# Antibody variants against Staphylococcus aureus MW0995

The target was MW0995, a UPF0358 family protein from Staphylococcus aureus. Its site was a mostly helical surface that mixed hydrophobic and charged side chains, next to the C-terminal tail.

Target sequence: MAKQATMKNAALKQLTKDADEILHLIKVQLDNLTLPSCPLYEEVLDTQMFGLQKEVDFAVKLGLVDREDGKQIMLRLEKELSKLHEAFTLV

Starting antibody Fv: VH: QVQLVQSGAEVKKPGASVKVSCKASGYTFARYDMHWVRQAPGQGLEWVGWIIITFGDTFYAQKFRGRVTMTRDTSISTAYMELSRLRSDDTAVYYCARGYLPMLPSSGVLGPWGRGTLVTVSS VL: QAVLTQPPSVSGAPGQRVTISCTGSSSKISRMFLFHWYQQLPGTAPKLLIYENNQRPSGVPDRFSGSKSGTSASLAITGLQAEDEADYYCQSSRIYIRFSVFGGGTQLTVL

In silico complex, binder last:
């Protein structure tokens, strides 16, 4: 009980930290929309999102993170990434 | 068996609003997202937007932003779409469509679909 | 917004193979772009035929198949039957992006 709760807290903390690093990259790009954007930057963000998704899936599969908490971690980033995508493709 | 039961046909005048409902059954409502798609008479499918049932977050196609509101009431497993400031070119069948897959990553795949709600806007 | 181009119509005789193309106007191509296909019989709601490029949901006959090549996707129907006469729509989405778009639709006629 206590060991599993400690492992769950550590897993959620690590996933949140990893998500925050990606969120920072997204927000830096959002704050600089008037500057030329390298197409490879979008591919780097896609790769970072894929990596985080694999971390979340692993933690959920092991019972360390609830499915809905995993969804919320990814959703927070998807909201910002969708704003960035819209800014580059439409307005 | 999964079912999406939509509210009945509506006739509205230009400038009015319409709120269409979509009652879900046969699955855990909060595990799947909901989309709204419309089809004008004789025309193709047009994606309107996406609501995350668990969290209530919404994403709208740009052409509807400012006029559409998507909500849900998880206590009665019902999703809603409200479209305001109606115009004659909003005449269409409005479908709710469940996200096909419950898990990450989001893919936008749709199914099953409701039977549609005809909204007619005429003066 | 991205535009998905489908031929307005295709036709085939019973037993033949037909294909329906779906081409995006965007120059960006990645493994995160996915294509999905829907069948709409007259007077009915659309039905999922193919998802994530080539996956077939339960209950869809294996004579329906999908593929993605370069900048486009294709729906193939083999052993064409009269009941396949319908409208077919492609849809594209990008993984992690909460927006979607449909193609204009293709009317399939079985001769």
């Amino acid at each position: 009980m206590a060991k599993q709760a400690t492992m769950k807290n550590a897993a959620l903390k690590q996933l949140t930290k990893d998500a925050d690093e990606i969120l920072h990259l997204i927000k830096v790009q959002l704050d600089n929309l008037t500057l030329p954007s390298c197409p490879l930057y979008e591919e780097v963000l896609d790769t970072q999102m894929f990596g985080l998704q694999k971390e979340v899936d692993f933690a959920v599969k092991l019972g360390l993170v609830d499915r809905e908490d995993g969804k919320q971690i990814m959703l927070r980033l998807e909201k910002e990434l969708s704003k960035l995508h819209e800014a580059f493709t439409l307005v | 068996q999964v079912q999406l039961v939509q509210s009945g046909a509506e006739v509205k005048k230009p400038g009015a609003s319409v709120k269409v409902s979509c009652k879900a059954s046969g699955y855990t409502f909060a595990r799947y997202d909901m989309h709204w798609v419309r089809q004008a008479p004789g025309q193709g499918l047009e994606w309107v937007g996406w609501i995350i049932i668990t969290f209530g977050d919404t994403f709208y196609a740009q052409k509807f932003r400012g006029r559409v509101t998507m909500t849900r009431d998880t206590s009665i497993s019902t999703a809603y779409m409200e479209l305001s400031r109606l115009r004659s070119d909003d005449t269409a069948v409005y479908y709710c469509a469940r996200g096909y897959l419950p898990m990450l990553p989001s893919s936008g795949v749709l199914g099953p679909w409701g039977r549609g709600t005809l909204v007619t806007v005429s003066s | 917004q991205a535009v998905l181009t489908q031929p307005p119509s295709v036709s085939g005789a019973p037993g033949q193979r037909v294909t329906i193309s779906c081409t995006g106007s965007s120059s960006k191509i990645s493994r995160m772009f996915l294509f999905h296909w829907y069948q709409q019989l007259p007077g009915t709601a659309p039905k999922l035929l193919i998802y994530e490029n080539n996956q077939r949901p339960s209950g869809v006959p294996d004579r329906f198949s999908g593929s993605k090549s370069g900048t486009s996707a294709s729906l193939a129907i083999t052993g064409l039957q009269a009941e396949d006469e319908a409208d077919y729509y492609c849809q594209s989405s990008r993984i992690y992006i909460r927006f979607s778009v449909f193609g204009g639709g293709t009317q399939l006629t079985v001769l």

All structures and outcomes here were model predictions, and experiments might show something different. Antibody residues carry HC (heavy chain) or LC (light chain), numbered sequentially along each chain; unprefixed residues belong to the target. Each mutant was made from, and compared with, the best design so far, called the incumbent.

## 1. HC P105Y and LC M32R

Combining HC P to Y at position 105 with LC M to R at position 32 left predicted affinity about level. In CDR-H3, the proline had rested on Q53, whereas the tyrosine found no steady partner. In CDR-L1, the methionine had touched D46 and F50; the arginine reached E43 and formed a salt bridge with D46. Neither edit was kept.

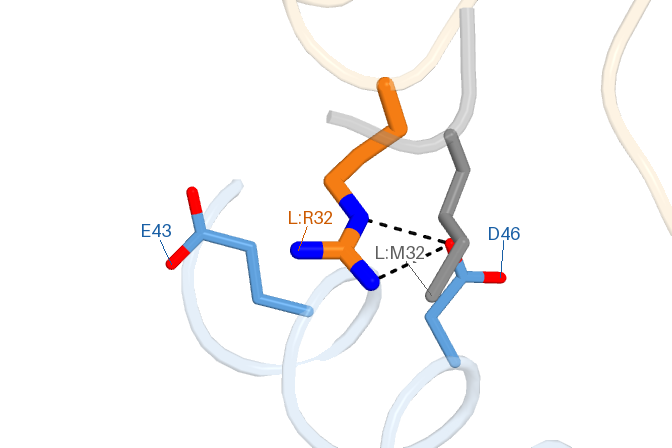
LC M32R near E43 and D46, with the old binder overlaid on the new pose, the old side chain gray, the new one orange and target residues blue. In every panel, a dashed line is a polar contact in that particular model; the text follows the consensus of the predictions, so the two can differ.

## 2. HC R31D and LC I97Y

HC R to D at position 31, with LC I to Y at position 97, made little difference to the score. The CDR-H1 arginine had grazed K71; the aspartate made a backbone hydrogen bond there but sat near the like charge of E68. The CDR-L3 tyrosine retained the isoleucine's packing against L81 and H85 and added a backbone hydrogen bond to S82. The start remained the incumbent.

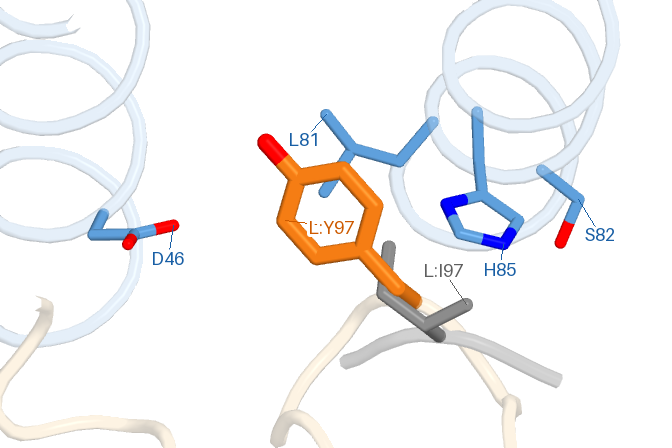
LC I97Y with D46, L81, S82 and H85.

## 3. HC M103T

With HC M to T at position 103, predicted affinity rose. This CDR-H3 methionine had lain against R67, while the threonine had no lasting target contact, so local contacts did not explain the gain. Elsewhere, LC R94 gained a hydrogen bond to the E42 backbone, and LC Y96 exchanged Q53 for E78. This mutant became the incumbent.

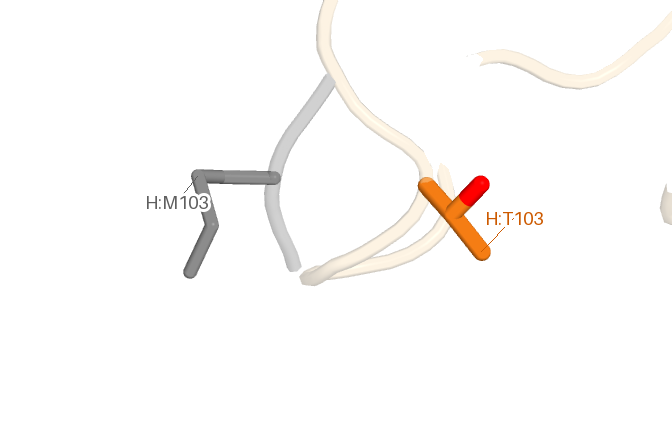
HC M103T, with the old binder overlaid on the new pose and no target residue near enough to draw.

## 4. LC I97Y

On its own, LC I to Y at position 97 made the modelled interaction far weaker. The isoleucine had fitted against L81 and H85, but the mutant could not be placed reliably, leaving its contacts and the cause of the drop uncertain. The isoleucine stayed.

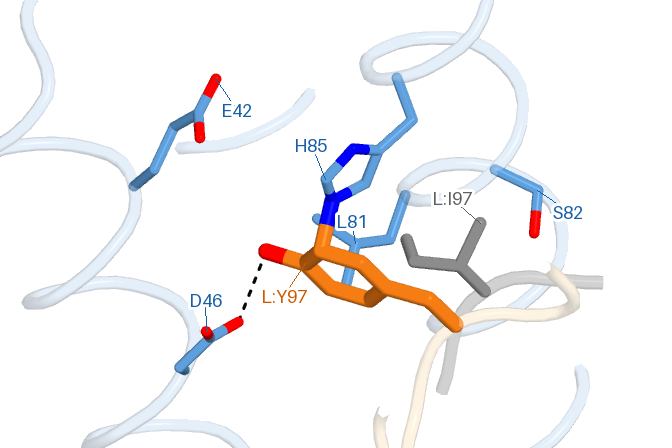
LC I97Y with E42, D46, L81, S82 and H85.

## 5. HC F55N

Changing HC F to N at position 55 was expected to reduce affinity. The CDR-H2 ring had covered K71, Q72 and L75, whereas the asparagine only brushed the last two. A small polar group probably could not replace the ring's packing against leucine and the carbon stems of its neighbours. The edit was dropped.

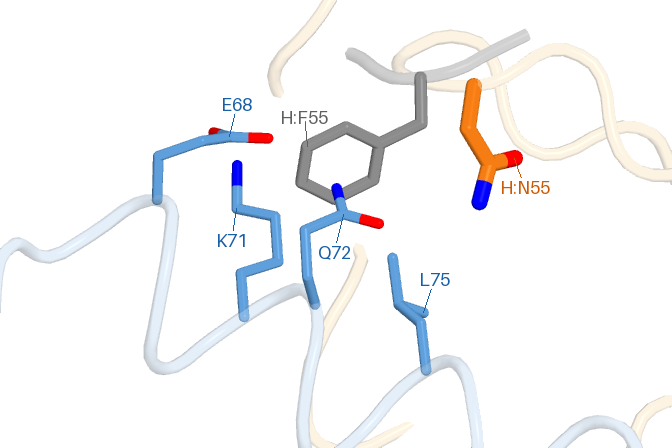
HC F55N with E68, K71, Q72 and L75.

## 6. HC I52S and LC I95R

The mutant carrying HC I to S at position 52 and LC I to R at position 95 was inferior by the score. Shortening the CDR-H2 side chain removed most of its contact with L75. In CDR-L3, the arginine turned a glancing contact with D46 into a salt bridge, but bridges from HC D57 to K79 and LC R31 to E43 disappeared. Those losses may have outweighed the new pair, and the incumbent stood.

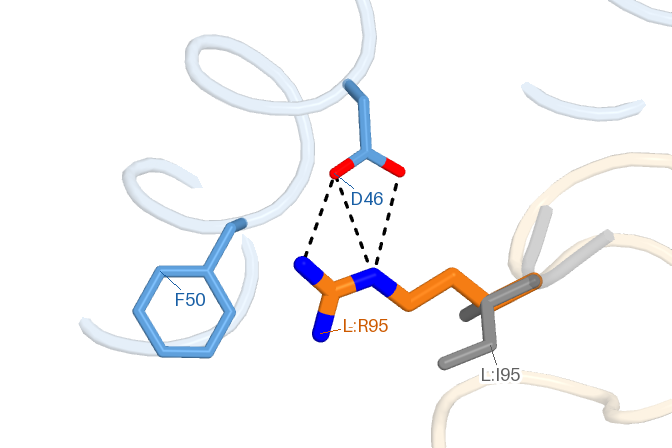
LC I95R with D46 and F50.

## 7. HC P102D and LC M32R

The modelled interaction got stronger with HC P to D at position 102 and LC M to R at position 32. The CDR-H3 aspartate just reached R67, where the proline had made no steady contact. The arginine kept the methionine's contacts with E43 and D46, adding packing against E42 and a salt bridge to D46. Both charges complemented their surroundings, a plausible explanation, though neither edit was isolated. Both were carried forward.

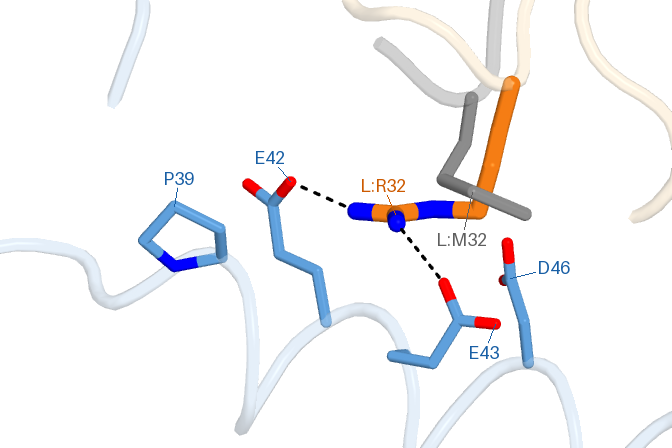
LC M32R with P39, E42, E43 and D46.

## 8. HC F55E and LC R32F

Predicted affinity held roughly steady after HC F to E at position 55 and LC R to F at position 32. The glutamate gave up the ring's contacts with K71 and Q72, kept L75 and formed a salt bridge with K79. LC F32 lost the arginine's bridge to D46 but lay against D46 and F50. The pose also shifted, complicating any account of these trades. Neither edit was retained.

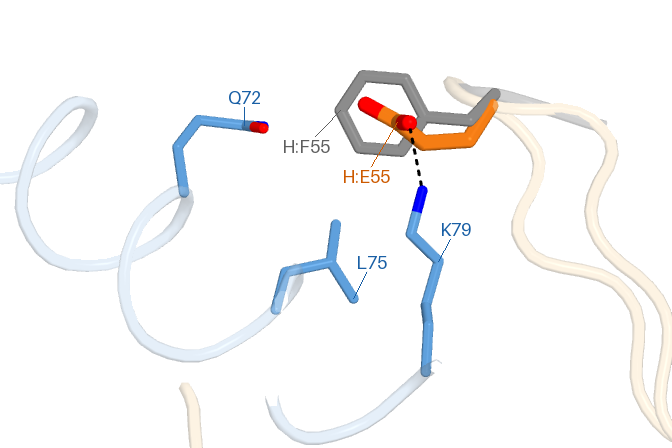
HC F55E with Q72, L75 and K79, the old binder overlaid on the new pose.

## 9. LC F33N

LC F to N at position 33 was expected to enhance affinity. The CDR-L1 ring had leaned on H85; the asparagine instead hydrogen-bonded to the backbone of V91, while LC F99 gained contacts with S82 and E86. A compact amide apparently suited the exposed backbone of the tail. This mutant took over as incumbent.

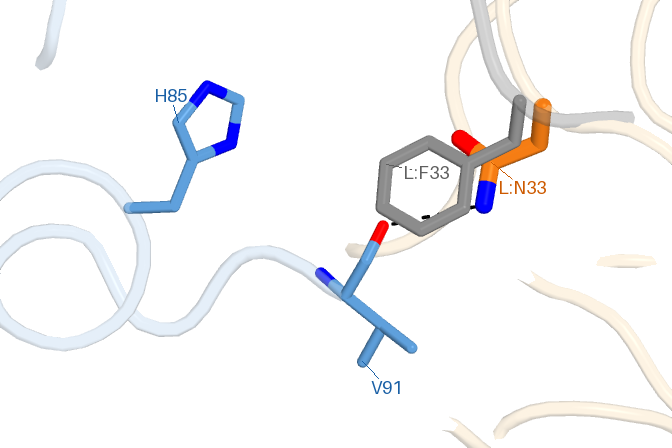
LC F33N with H85 and V91.

## 10. HC A30T and HC I52S

Together, HC A to T at position 30 and HC I to S at position 52 scored much like the incumbent. Neither alanine nor threonine in CDR-H1 engaged the target steadily. The serine again largely let go of L75, and HC W50 came against that leucine, perhaps compensating. The pair was set aside.

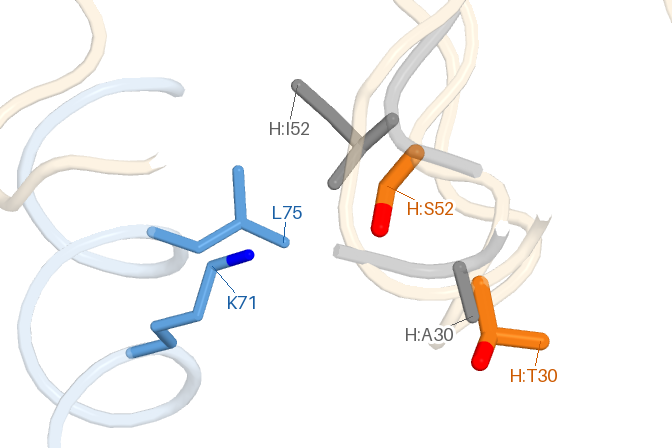
HC I52S and HC A30T with K71 and L75.

## 11. HC P105Y and LC I97Y

HC P to Y at position 105 plus LC I to Y at position 97 left the modelled interaction essentially unchanged. Each tyrosine kept its predecessor's partners: Q53 for HC Y105, and L81 and H85 for LC Y97. The larger rings brought no evident net benefit and were not kept.

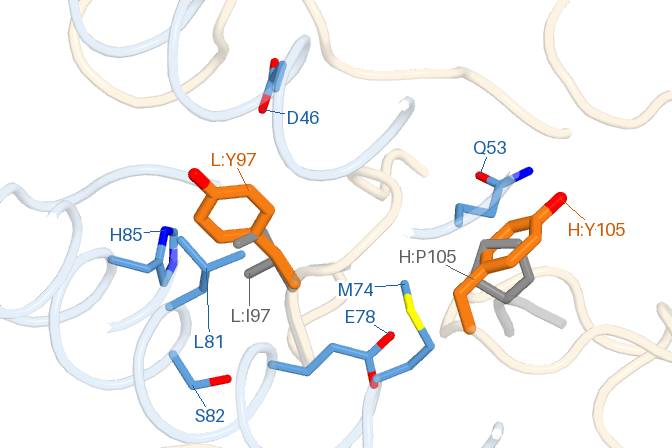
LC I97Y and HC P105Y with target residues including Q53, M74, L81 and H85.

## 12. HC I52S and HC P105Y

Pairing HC I to S at position 52 with HC P to Y at position 105 proved superior by the score. The serine only skimmed L75, which the isoleucine had packed against, and the tyrosine preserved the proline's contact with Q53. HC W50 gained L75, and HC R31 engaged R67 and K71. These gains had also appeared in mutants that did not improve, so they did not fully explain the result. Both edits entered the incumbent.

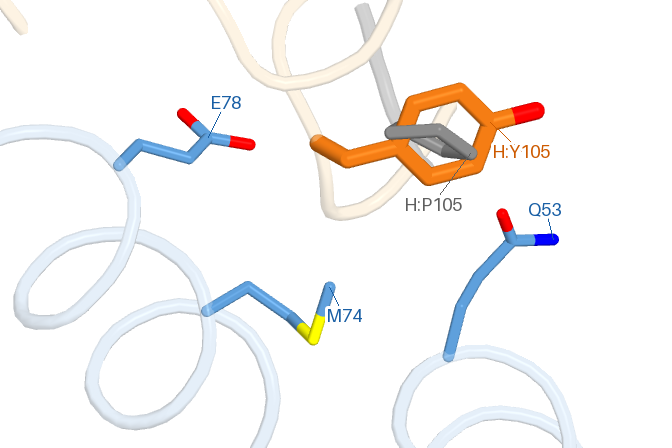
HC P105Y with Q53, M74 and E78.

## 13. LC I97Y

When LC I to Y at position 97 was made in this background, predicted affinity fell. The tyrosine retained L81 and H85 and added a hydrogen bond to D46. However, the LC K28 backbone bond and LC I29 packing to V91 vanished, as did the LC R32 bridge to E43. Accommodating the ring may have disturbed CDR-L1. The edit was rejected.

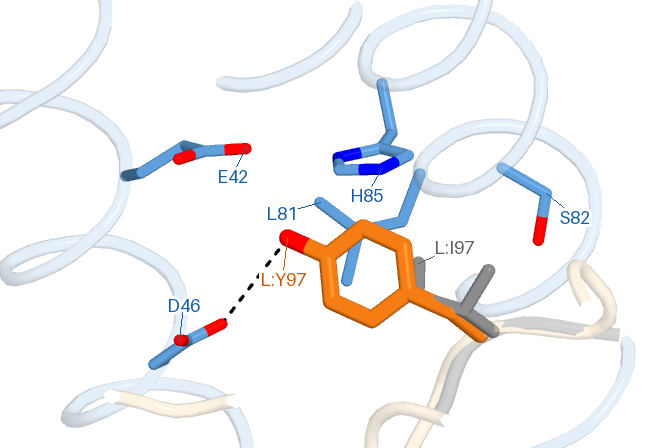
LC I97Y beside E42, D46, L81, S82 and H85.

## 14. LC K28T

LC K to T at position 28 had no clear effect on predicted affinity. The CDR-L1 lysine had rested against T89; the threonine hydrogen-bonded to that residue's backbone and touched L90 and V91. Both made the same backbone-to-backbone bond with V91, which may explain the tolerance. The incumbent stayed.

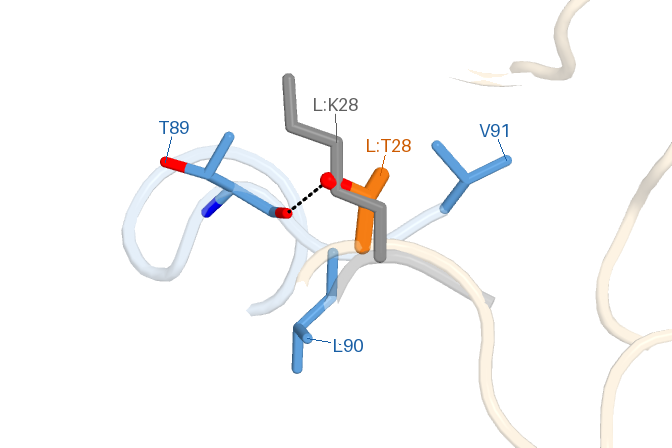
LC K28T with T89, L90 and V91.

## The best design and what the predictions favored

Mutant 12 was the overall best, far superior to the start by the score. It carried HC I52S, P102D, M103T and P105Y, with LC M32R and F33N.

Final sequence: VH: QVQLVQSGAEVKKPGASVKVSCKASGYTFARYDMHWVRQAPGQGLEWVGWISITFGDTFYAQKFRGRVTMTRDTSISTAYMELSRLRSDDTAVYYCARGYLDTLYSSGVLGPWGRGTLVTVSS VL: QAVLTQPPSVSGAPGQRVTISCTGSSSKISRRNLFHWYQQLPGTAPKLLIYENNQRPSGVPDRFSGSKSGTSASLAITGLQAEDEADYYCQSSRIYIRFSVFGGGTQLTVL

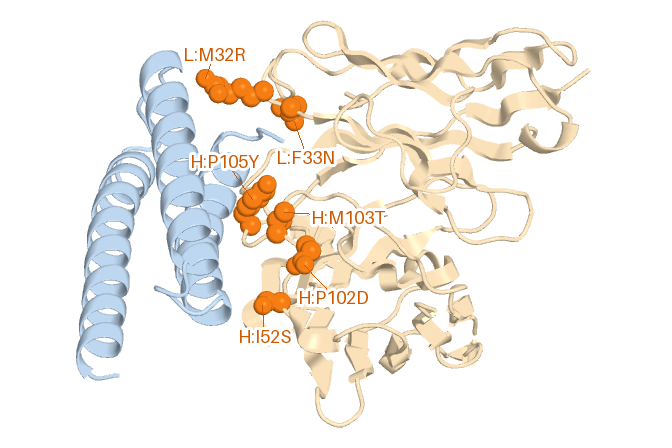
The whole final complex, with the target pale blue, the binder pale orange and side chains that differ from the start as orange spheres.

In this confidently modelled interface, HC W50 and HC F55 covered L75, LC Y96 met M49, Q53 and M74, and LC I97 and LC F99 lay against H85. Complementary charges accompanied this packing: LC R32 and LC R94 served the acidic patch of E42, E43 and D46, while HC D57, HC D102 and HC R65 paired with K79, R67 and E86, respectively.

Among single edits, the predictions favored threonine over methionine at HC 103 and an amide able to bond to the tail backbone at LC 33. Aspartate at HC 102 with arginine at LC 32, and serine at HC 52 with tyrosine at HC 105, earned support only as pairs. The predictions favored keeping phenylalanine over asparagine at HC 55, although glutamate was tolerated alongside another edit. They also favored isoleucine at LC 97 over the bulkier tyrosine, and avoiding new polar contacts that came at the expense of existing ones.